# Side-chain replacements in a nanobody directed at a LuxR-type helix-turn-helix protein

The target was an HTH luxR-type domain-containing protein from Pseudomonadota: MTFVTHNILSAREQECLVWAAHGKTSWETGVILGISERTVNFHLQNACRKLRVNGRRAAILLAMHRRLIHPLPPWHGADMPASRHHSAMPA

The starting binder was a 120-residue nanobody (VHH): EVQLVESGGGLVQPGGSLTLSCAASGSSISGYALAWYRQAPGKKRELVAGINAGGDKSYMDSVKGRFTISRDNAKNSVYLQMNSLRAEDTAVYYCAAAARTGSGEFEEYWGQGTLVTVSS

Modelled complex:
């Protein structure tokens, strides 16, 4: 008997959560991924349901804790440079 | 690392047209989602139009049919054609680029902005 532990989140649910974790709205996430804002919200709602949490913030935190979102470099994730933004966001 | 520089802003009458350009340097934009944001005085910044790496375009409702975003990866540039301009379009417009690497690192870059004023 072979057990394969599958991520309960779909690939789209994972992508939507990662962009939400980086502060993107569902509209912005939809632009990045080439899908509608409504579709992003659908994936986030499904992620919340699968994780049995209320709200996307809780879904993000739990998904990161349970390593269901795997965007980080394997051994380099802890050694990030201090500056990650080069934005000149006006006031 | 990507540097973005906007140009093409200016003063225009209602109903007029402008083309905004954003030239990227440092790295190719071909893997990035690109967007135009705007911020009017006293208001929050808002996403106006975006185009992903695959070329899919999206627009906020109030500019749909009037604005067109496009990208030219060979010239490392993104454009916003603005037609039928209205006073409500007055804002500083910003070019932005965003991507997630295969390793999952988030990259986001912003230009300095270019002012568009629509006034009689």
């Amino acid at each position: 008997m072979t057990f394969v532990t599958h991520n309960i989140l779909s690939a789209r649910e994972q992508e939507c959560l990662v962009w939400a974790a980086h502060g993107k709205t569902s509209w912005e996430t939809g632009v990045i991924l080439g899908i509608s804002e409504r579709t992003v919200n659908f994936h986030l709602q499904n992620a919340c349901r699968k994780l049995r949490v209320n709200g996307r913030r809780a879904a993000i935190l739990l998904a990161m804790h349970r390593r269901l979102i795997h965007p980080l470099p394997p051994w380099h994730g802890a050694d990030m440079p201090a500056s990650r933004h080069h934005s000149a966001m006006p006031a | 690392e990507v540097q973005l520089v906007e140009s093409g802003g200016g003063l225009v009458q209602p109903g007029g047209s402008l083309t905004l350009s954003c030239a990227a340097s440092g790295s190719s934009i071909s893997g990035y989602a690109l967007a135009w944001y705007r911020q009017a005085p006293g208001k929050k910044r808002e996403l106006v139009a975006g185009i992903n790496a695959g070329g899919d375009k999206s627009y906020m409702d109030s500019v749909k049919g009037r604005f067109t975003i496009s990208r030219d990866n060979a010239k490392n540039s993104v454009y916003l054609q603005m037609n039928s301009l209205r006073a409500e379009d007055t804002a500083v417009y910003y070019c932005a680029a965003a991507a997630r690497t295969g390793s999952g690192e988030f990259e986001e870059y912003w230009g300095q902005g270019t002012l568009v004023t629509v006034s009689s």

The site comprised a helical surface, including target Glu15, Val18, Trp19, His22, Trp27, Glu28, Val31 and Ile32, and loop residues such as Lys24, Gly34 and Pro73. In the starting binder, framework Tyr37 hydrogen-bonded to target Glu28, Leu47 lay against target Trp27, Glu28 and Val31, and CDR1 and CDR2 met the neighbouring surface. CDR3 covered the region around target Trp19, with salt bridges to Glu15 and Lys24.

All structures and binding outcomes described here were computed, and none was measured. Numbering is sequential along each chain and follows no antibody scheme. Each variant was compared with the template, the best design up to that point, and replaced it only if predicted to bind better.

## 1. Y59V and Y109N

Y59V and Y109N were evaluated together, and their predicted effect on binding was unfavorable. Tyr59 in CDR2 had only grazed target Trp27, and Tyr109 in CDR3 had no persistent contact, yet the variant could not be placed reliably on the target. The contacts did not explain this loss.

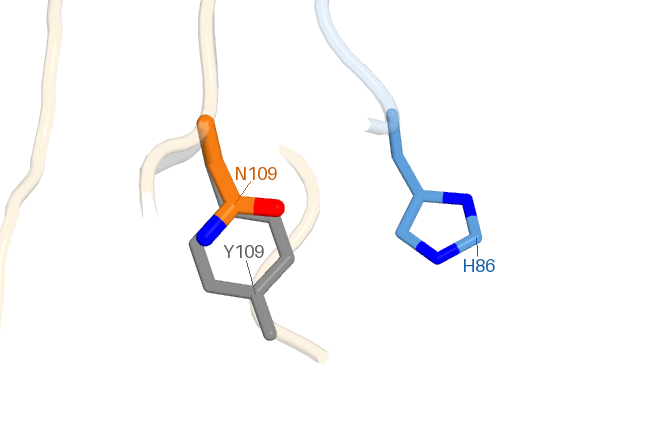
Y109N overlaid on the template pose near target His86, with the old side chain gray, the new one orange and the target blue. Each close-up shows one of several predicted models, with close polar atoms joined by dashes; the discussion ignores those that don't recur across predictions.

## 2. F106W

The predicted consequence of F106W was weakened binding. Phe106 in CDR3 had rested against target Trp19 and His22, whereas tryptophan gave no dependable pose. The larger indole may have been too bulky for this surface.

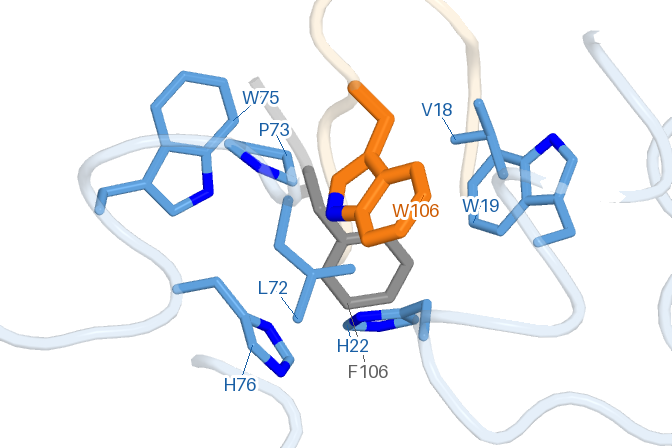
F106W among target residues including Val18, Trp19, His22 and Pro73.

## 3. F106E

In silico, F106E was expected to lower affinity. The ring that had met target Trp19 and His22 was gone, and the binder's placement became uncertain. A carboxylate, costly to remove from water, was probably a poor partner for this aromatic patch.

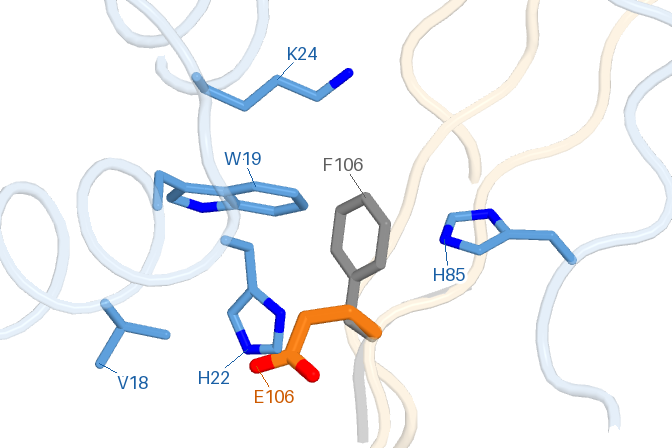
F106E overlaid on the template pose beside target Trp19, His22 and Lys24.

## 4. A98Y

The A98Y variant showed enhanced predicted binding and became the template. Ala98 in CDR3 had made no lasting contact, but in a shifted pose the tyrosine reached target Trp19, Lys24 and Ile32. Its ring probably filled space that a methyl group left empty, against aromatic and aliphatic surfaces that suit it.

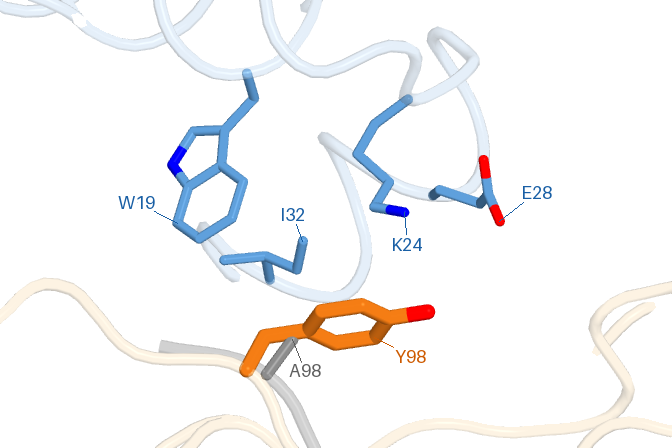
A98Y with target Trp19, Lys24, Glu28 and Ile32.

## 5. E108I

When E108I was evaluated, the prediction was strongly unfavorable. Glu108 in CDR3 had formed a salt bridge with target Lys24, and no reliable pose emerged with isoleucine. Because isoleucine offers neither a charge nor a side-chain hydrogen bond, the result suggested that this ion pair helped anchor the loop.

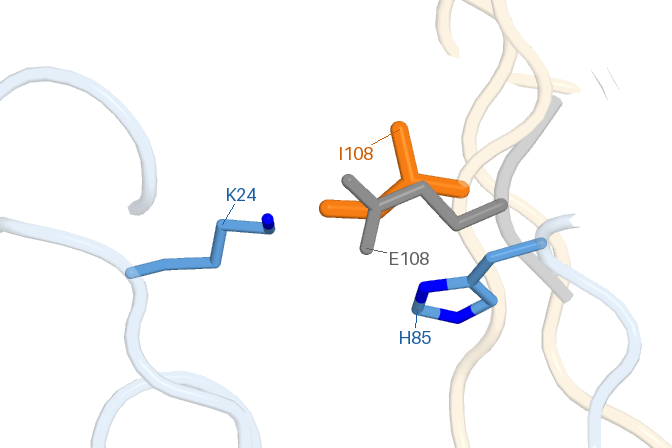
E108I overlaid on the template pose near target Lys24 and His85.

## 6. Y59N and Y98K

The modelled consequence of Y59N with Y98K was greatly weakened binding. No trustworthy pose was obtained. Lysine removed the binder ring that had lain against target Trp19, Lys24 and Ile32, and may have been repelled by Lys24. Binder Tyr59 had only brushed target Trp27, but its replacement could also have contributed.

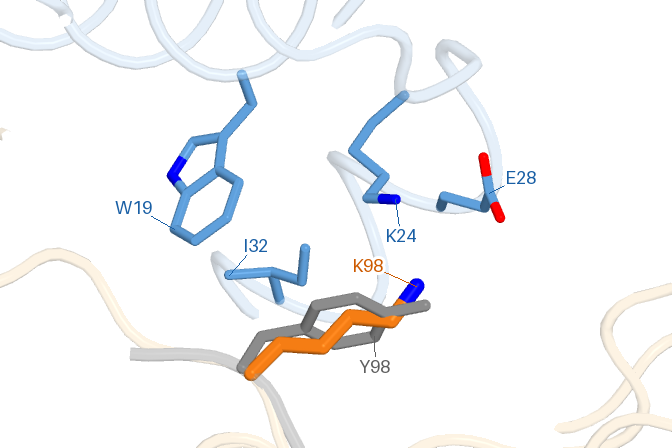
Y98K overlaid on the template pose with target Trp19, Lys24, Glu28 and Ile32.

## 7. E105Y and F106P

In silico, E105Y with F106P was expected to raise affinity, and both were carried forward. Binder Glu105 had touched target Pro73 and Met80, whereas Tyr105 lay along Leu72, Pro73 and Pro74. Binder Pro106 kept the contacts with target Trp19 and His22 and added Val18. Aromatic rings stack well on prolines, and the new proline may have stiffened CDR3, although neither replacement was tested alone.

The pose also shifted. Binder Ser58 gained a hydrogen bond to target Trp27, Leu47 left target Val31, and Arg100 lost its packing against target Val18 and Trp19.

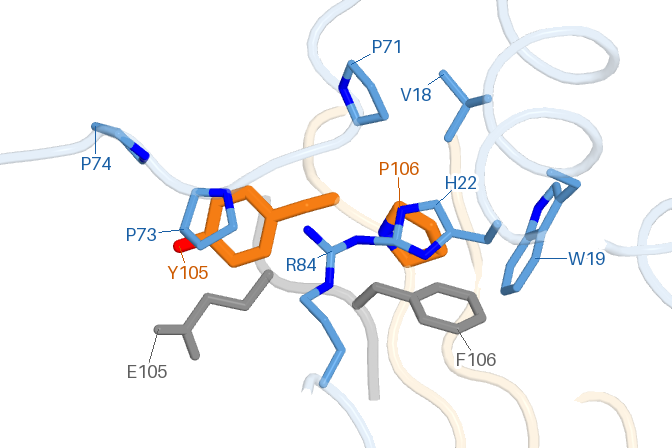
E105Y and F106P near target Val18, Trp19, His22, Pro71, Pro73 and Pro74.

## 8. G50A and E108Q

In the variant combining G50A and E108Q, predicted binding was diminished. Ala50 in CDR2 met target Val31 more fully than glycine had. Binder Gln108 hydrogen-bonded to target Lys24 but lacked the glutamate's salt bridge and its contacts with target His85.

Elsewhere, binder Tyr98 gained a hydrogen bond to target Lys24, Ala33 left target Ile32, and Arg100 met target Leu33 while nearing the like-charged Arg12. The missing ion pair was a plausible cause, though not an isolated one.

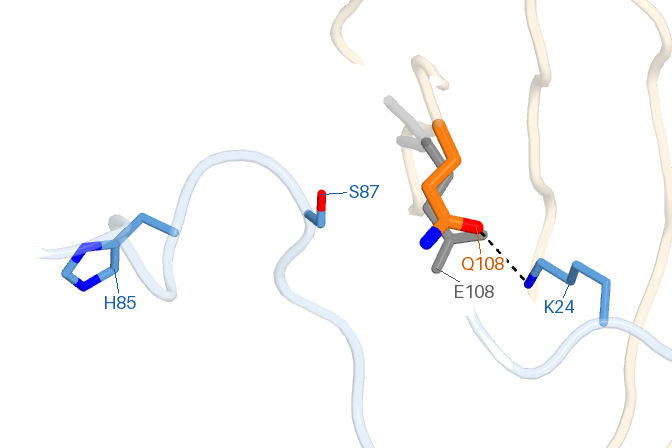
E108Q with target Lys24, His85 and Ser87.

## 9. G104Q

G104Q was assessed, and its predicted effect was neutral, so the template kept its glycine. The glutamine in CDR3 turned a glancing contact with target His70 into packing, and binder Trp110 reached target Pro90. These additions apparently contributed little.

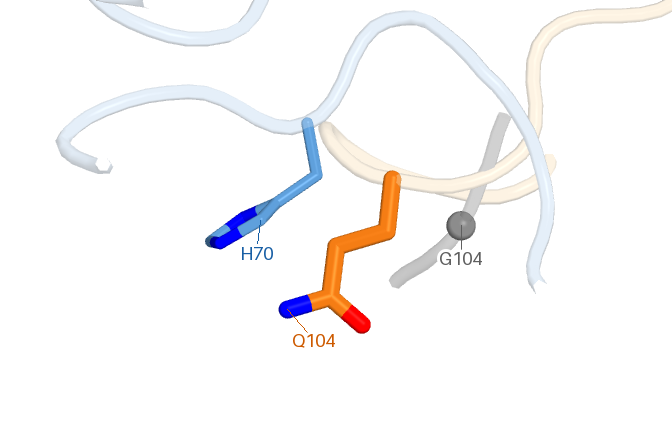
G104Q beside target His70.

## 10. A33Y and P106V

The computed consequence of A33Y with P106V was weaker binding. Tyr33 in CDR1 contacted target Ile32 as alanine had, while binder Val106 retained target Trp19 and His22 but lost Val18. In the altered pose, binder Asn52 and Tyr98 gained hydrogen bonds to the target's Val31 backbone and Lys24, respectively. However, Tyr98 left target Ile32, and binder Met60 left target Trp27. Crowding around Ile32, a looser CDR3, or both may have been responsible.

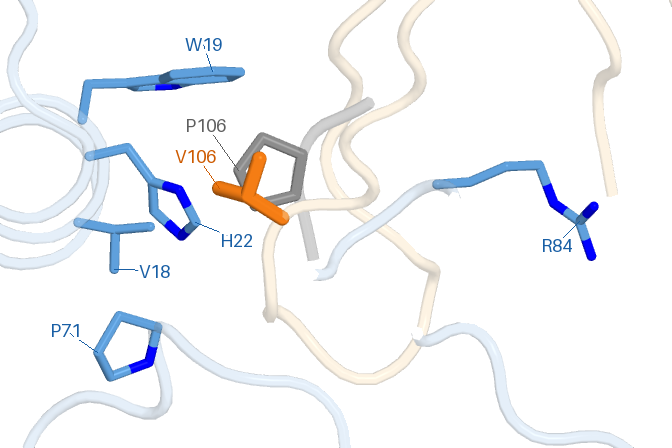
P106V with target Val18, Trp19, His22 and Pro71.

## 11. N52S and E107L

In silico, N52S with E107L was expected to increase affinity, and this variant became the template. Asn52 in CDR2 had rested on target Gly34, whereas serine only skimmed Val31 and Gly34. Binder position 107 remained marginally in touch with target Trp19. The contacts accounted for neither the gain nor each replacement's share in it.

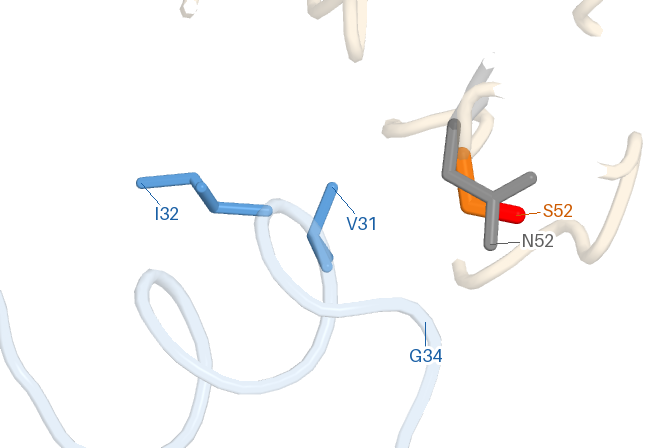
N52S near target Val31, Ile32 and Gly34.

## 12. G102F

The G102F variant preserved predicted binding and was not retained. Neither residue made a persistent target contact at this CDR3 position, so the added ring apparently had nothing to engage.

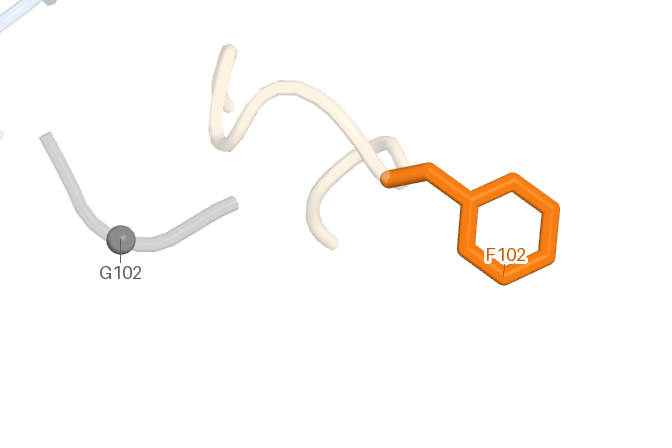
G102F with the template overlaid on the new pose and no target residue near enough to draw.

## 13. R100L

R100L was evaluated, and the prediction was favorable, so it entered the template. Arg100 in CDR3, initially salt-bridged to target Glu15, by now scarcely reached it. Leucine packed against both Glu15 and Trp19, suggesting that a compact nonpolar group served better than a long, poorly paired cation. Binder Asp56 also gained contact with target Gly34, while at target Trp27, binder Ser58 exchanged its hydrogen bond for packing and Met60 lost contact.

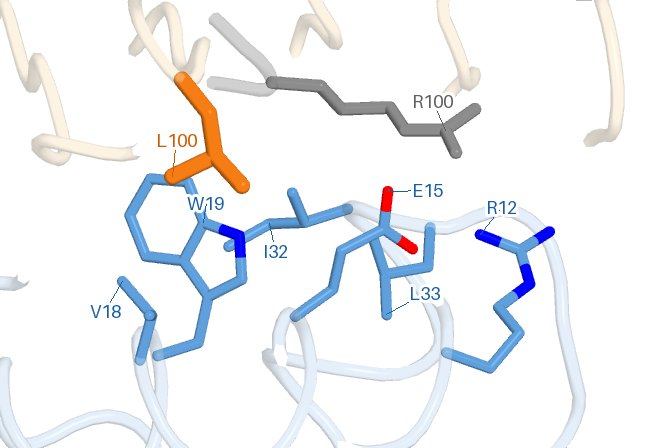
R100L among target residues including Arg12, Glu15, Val18 and Trp19.

## 14. G104M

The predicted consequence of G104M was essentially unchanged binding, and the template stood. The binder's glycine had grazed target Val18 and His70, whereas methionine lay against Gln14 and Glu15. Binder Tyr98 also gained a hydrogen bond to target Lys24. The methionine's polar neighbours may have offered little hydrophobic reward.

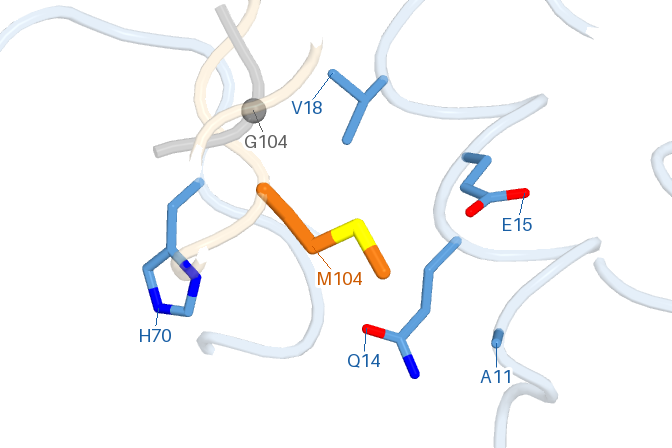
G104M with target Gln14, Glu15, Val18 and His70.

## 15. A99R and P106A

In silico, A99R with P106A was expected to lower affinity sharply. Binder Pro106 had fitted against target Val18, Trp19, His22 and Pro71, and binder Ala99 had brushed Trp19. In the shifted pose neither new residue held a contact, and binder Glu108 lost its hydrogen bond to target His22. Removing the proline ring, adding a bulky arginine, or both probably displaced CDR3.

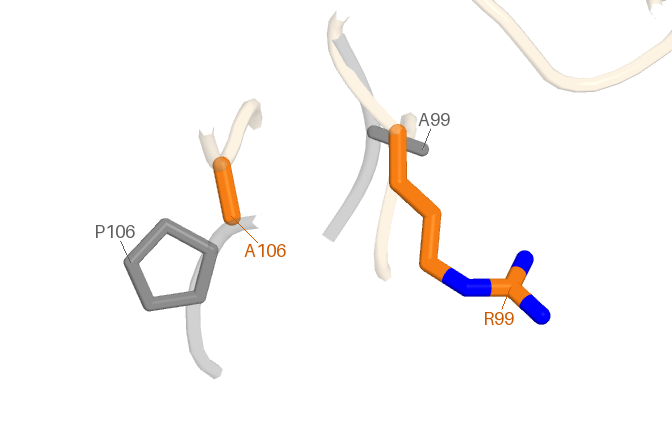
A99R and P106A with the template overlaid on the new pose and no target residue near enough to draw.

## 16. G104N and E108S

The variant carrying G104N and E108S showed diminished predicted binding. Binder Asn104, like glycine, made only marginal contacts. Binder Ser108 merely grazed target Trp19, giving up the salt bridge to Lys24 and the hydrogen bond to His22. Since other replacements at 104 had been neutral, position 108 was the likelier, though unproven, cause.

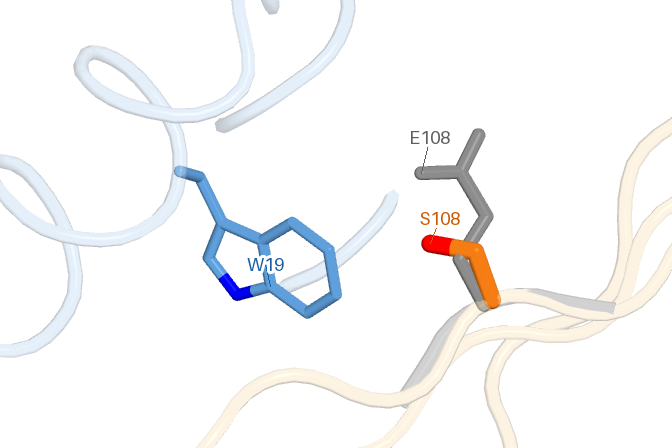
E108S near target Trp19, with the template overlaid on the new pose.

## 17. S52A

S52A was assessed, and the prediction was neutral, so serine was kept. Both binder residues lightly touched the target from Val31 to Gly34, suggesting that the hydroxyl mattered little. Binder Ser58 and Tyr94 gained contacts with target Val31 and Pro90, respectively, while binder Arg45 approached the like-charged target Lys24.

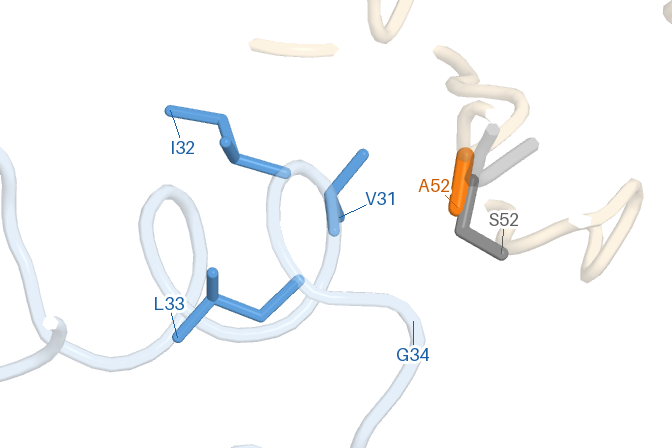
S52A beside target Val31, Ile32, Leu33 and Gly34.

## The preferred design and the target's requirements

The best design carried N52S, A98Y, R100L, E105Y, F106P and E107L. Its interface was modelled with confidence, and its predicted binding was far better than that of the starting nanobody.

Its sequence was: EVQLVESGGGLVQPGGSLTLSCAASGSSISGYALAWYRQAPGKKRELVAGISAGGDKSYMDSVKGRFTISRDNAKNSVYLQMNSLRAEDTAVYYCAAYALTGSGYPLEYWGQGTLVTVSS

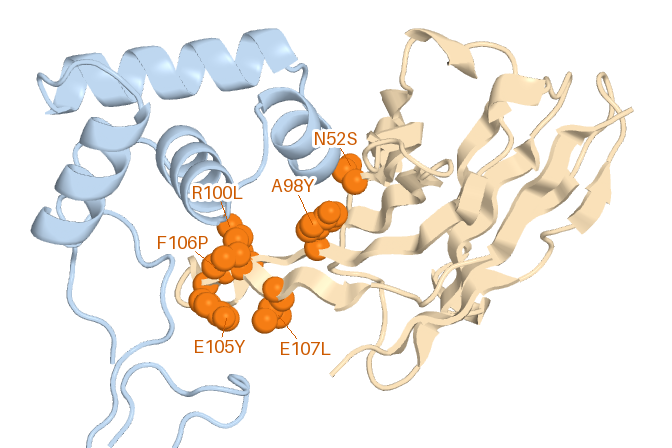
The final complex, with the target pale blue, the binder pale orange and side chains differing from the start shown as orange spheres.

The predictions favored a largely nonpolar CDR3 face around target Trp19, bordered by a salt bridge. Single replacements supported an aromatic tyrosine at binder position 98, an aliphatic leucine at 100, and a glutamate at 108 to pair with target Lys24. Binder Tyr105 against the target's proline-rich loop and Pro106 against its helix were supported only as a pair, as were a small residue at 52 and leucine at 107. Binder Ala33, Tyr37, Leu47, Asp56 and Ser58 covered the target from Trp27 to Gly34, although none was varied alone.

Larger side chains at binder positions 102 and 104 brought no predicted benefit. The predictions disfavored tryptophan or glutamate at 106, and every variant that removed the charge at 108 or replaced Tyr59, Tyr98 or Pro106, though these last three were changed only alongside other residues.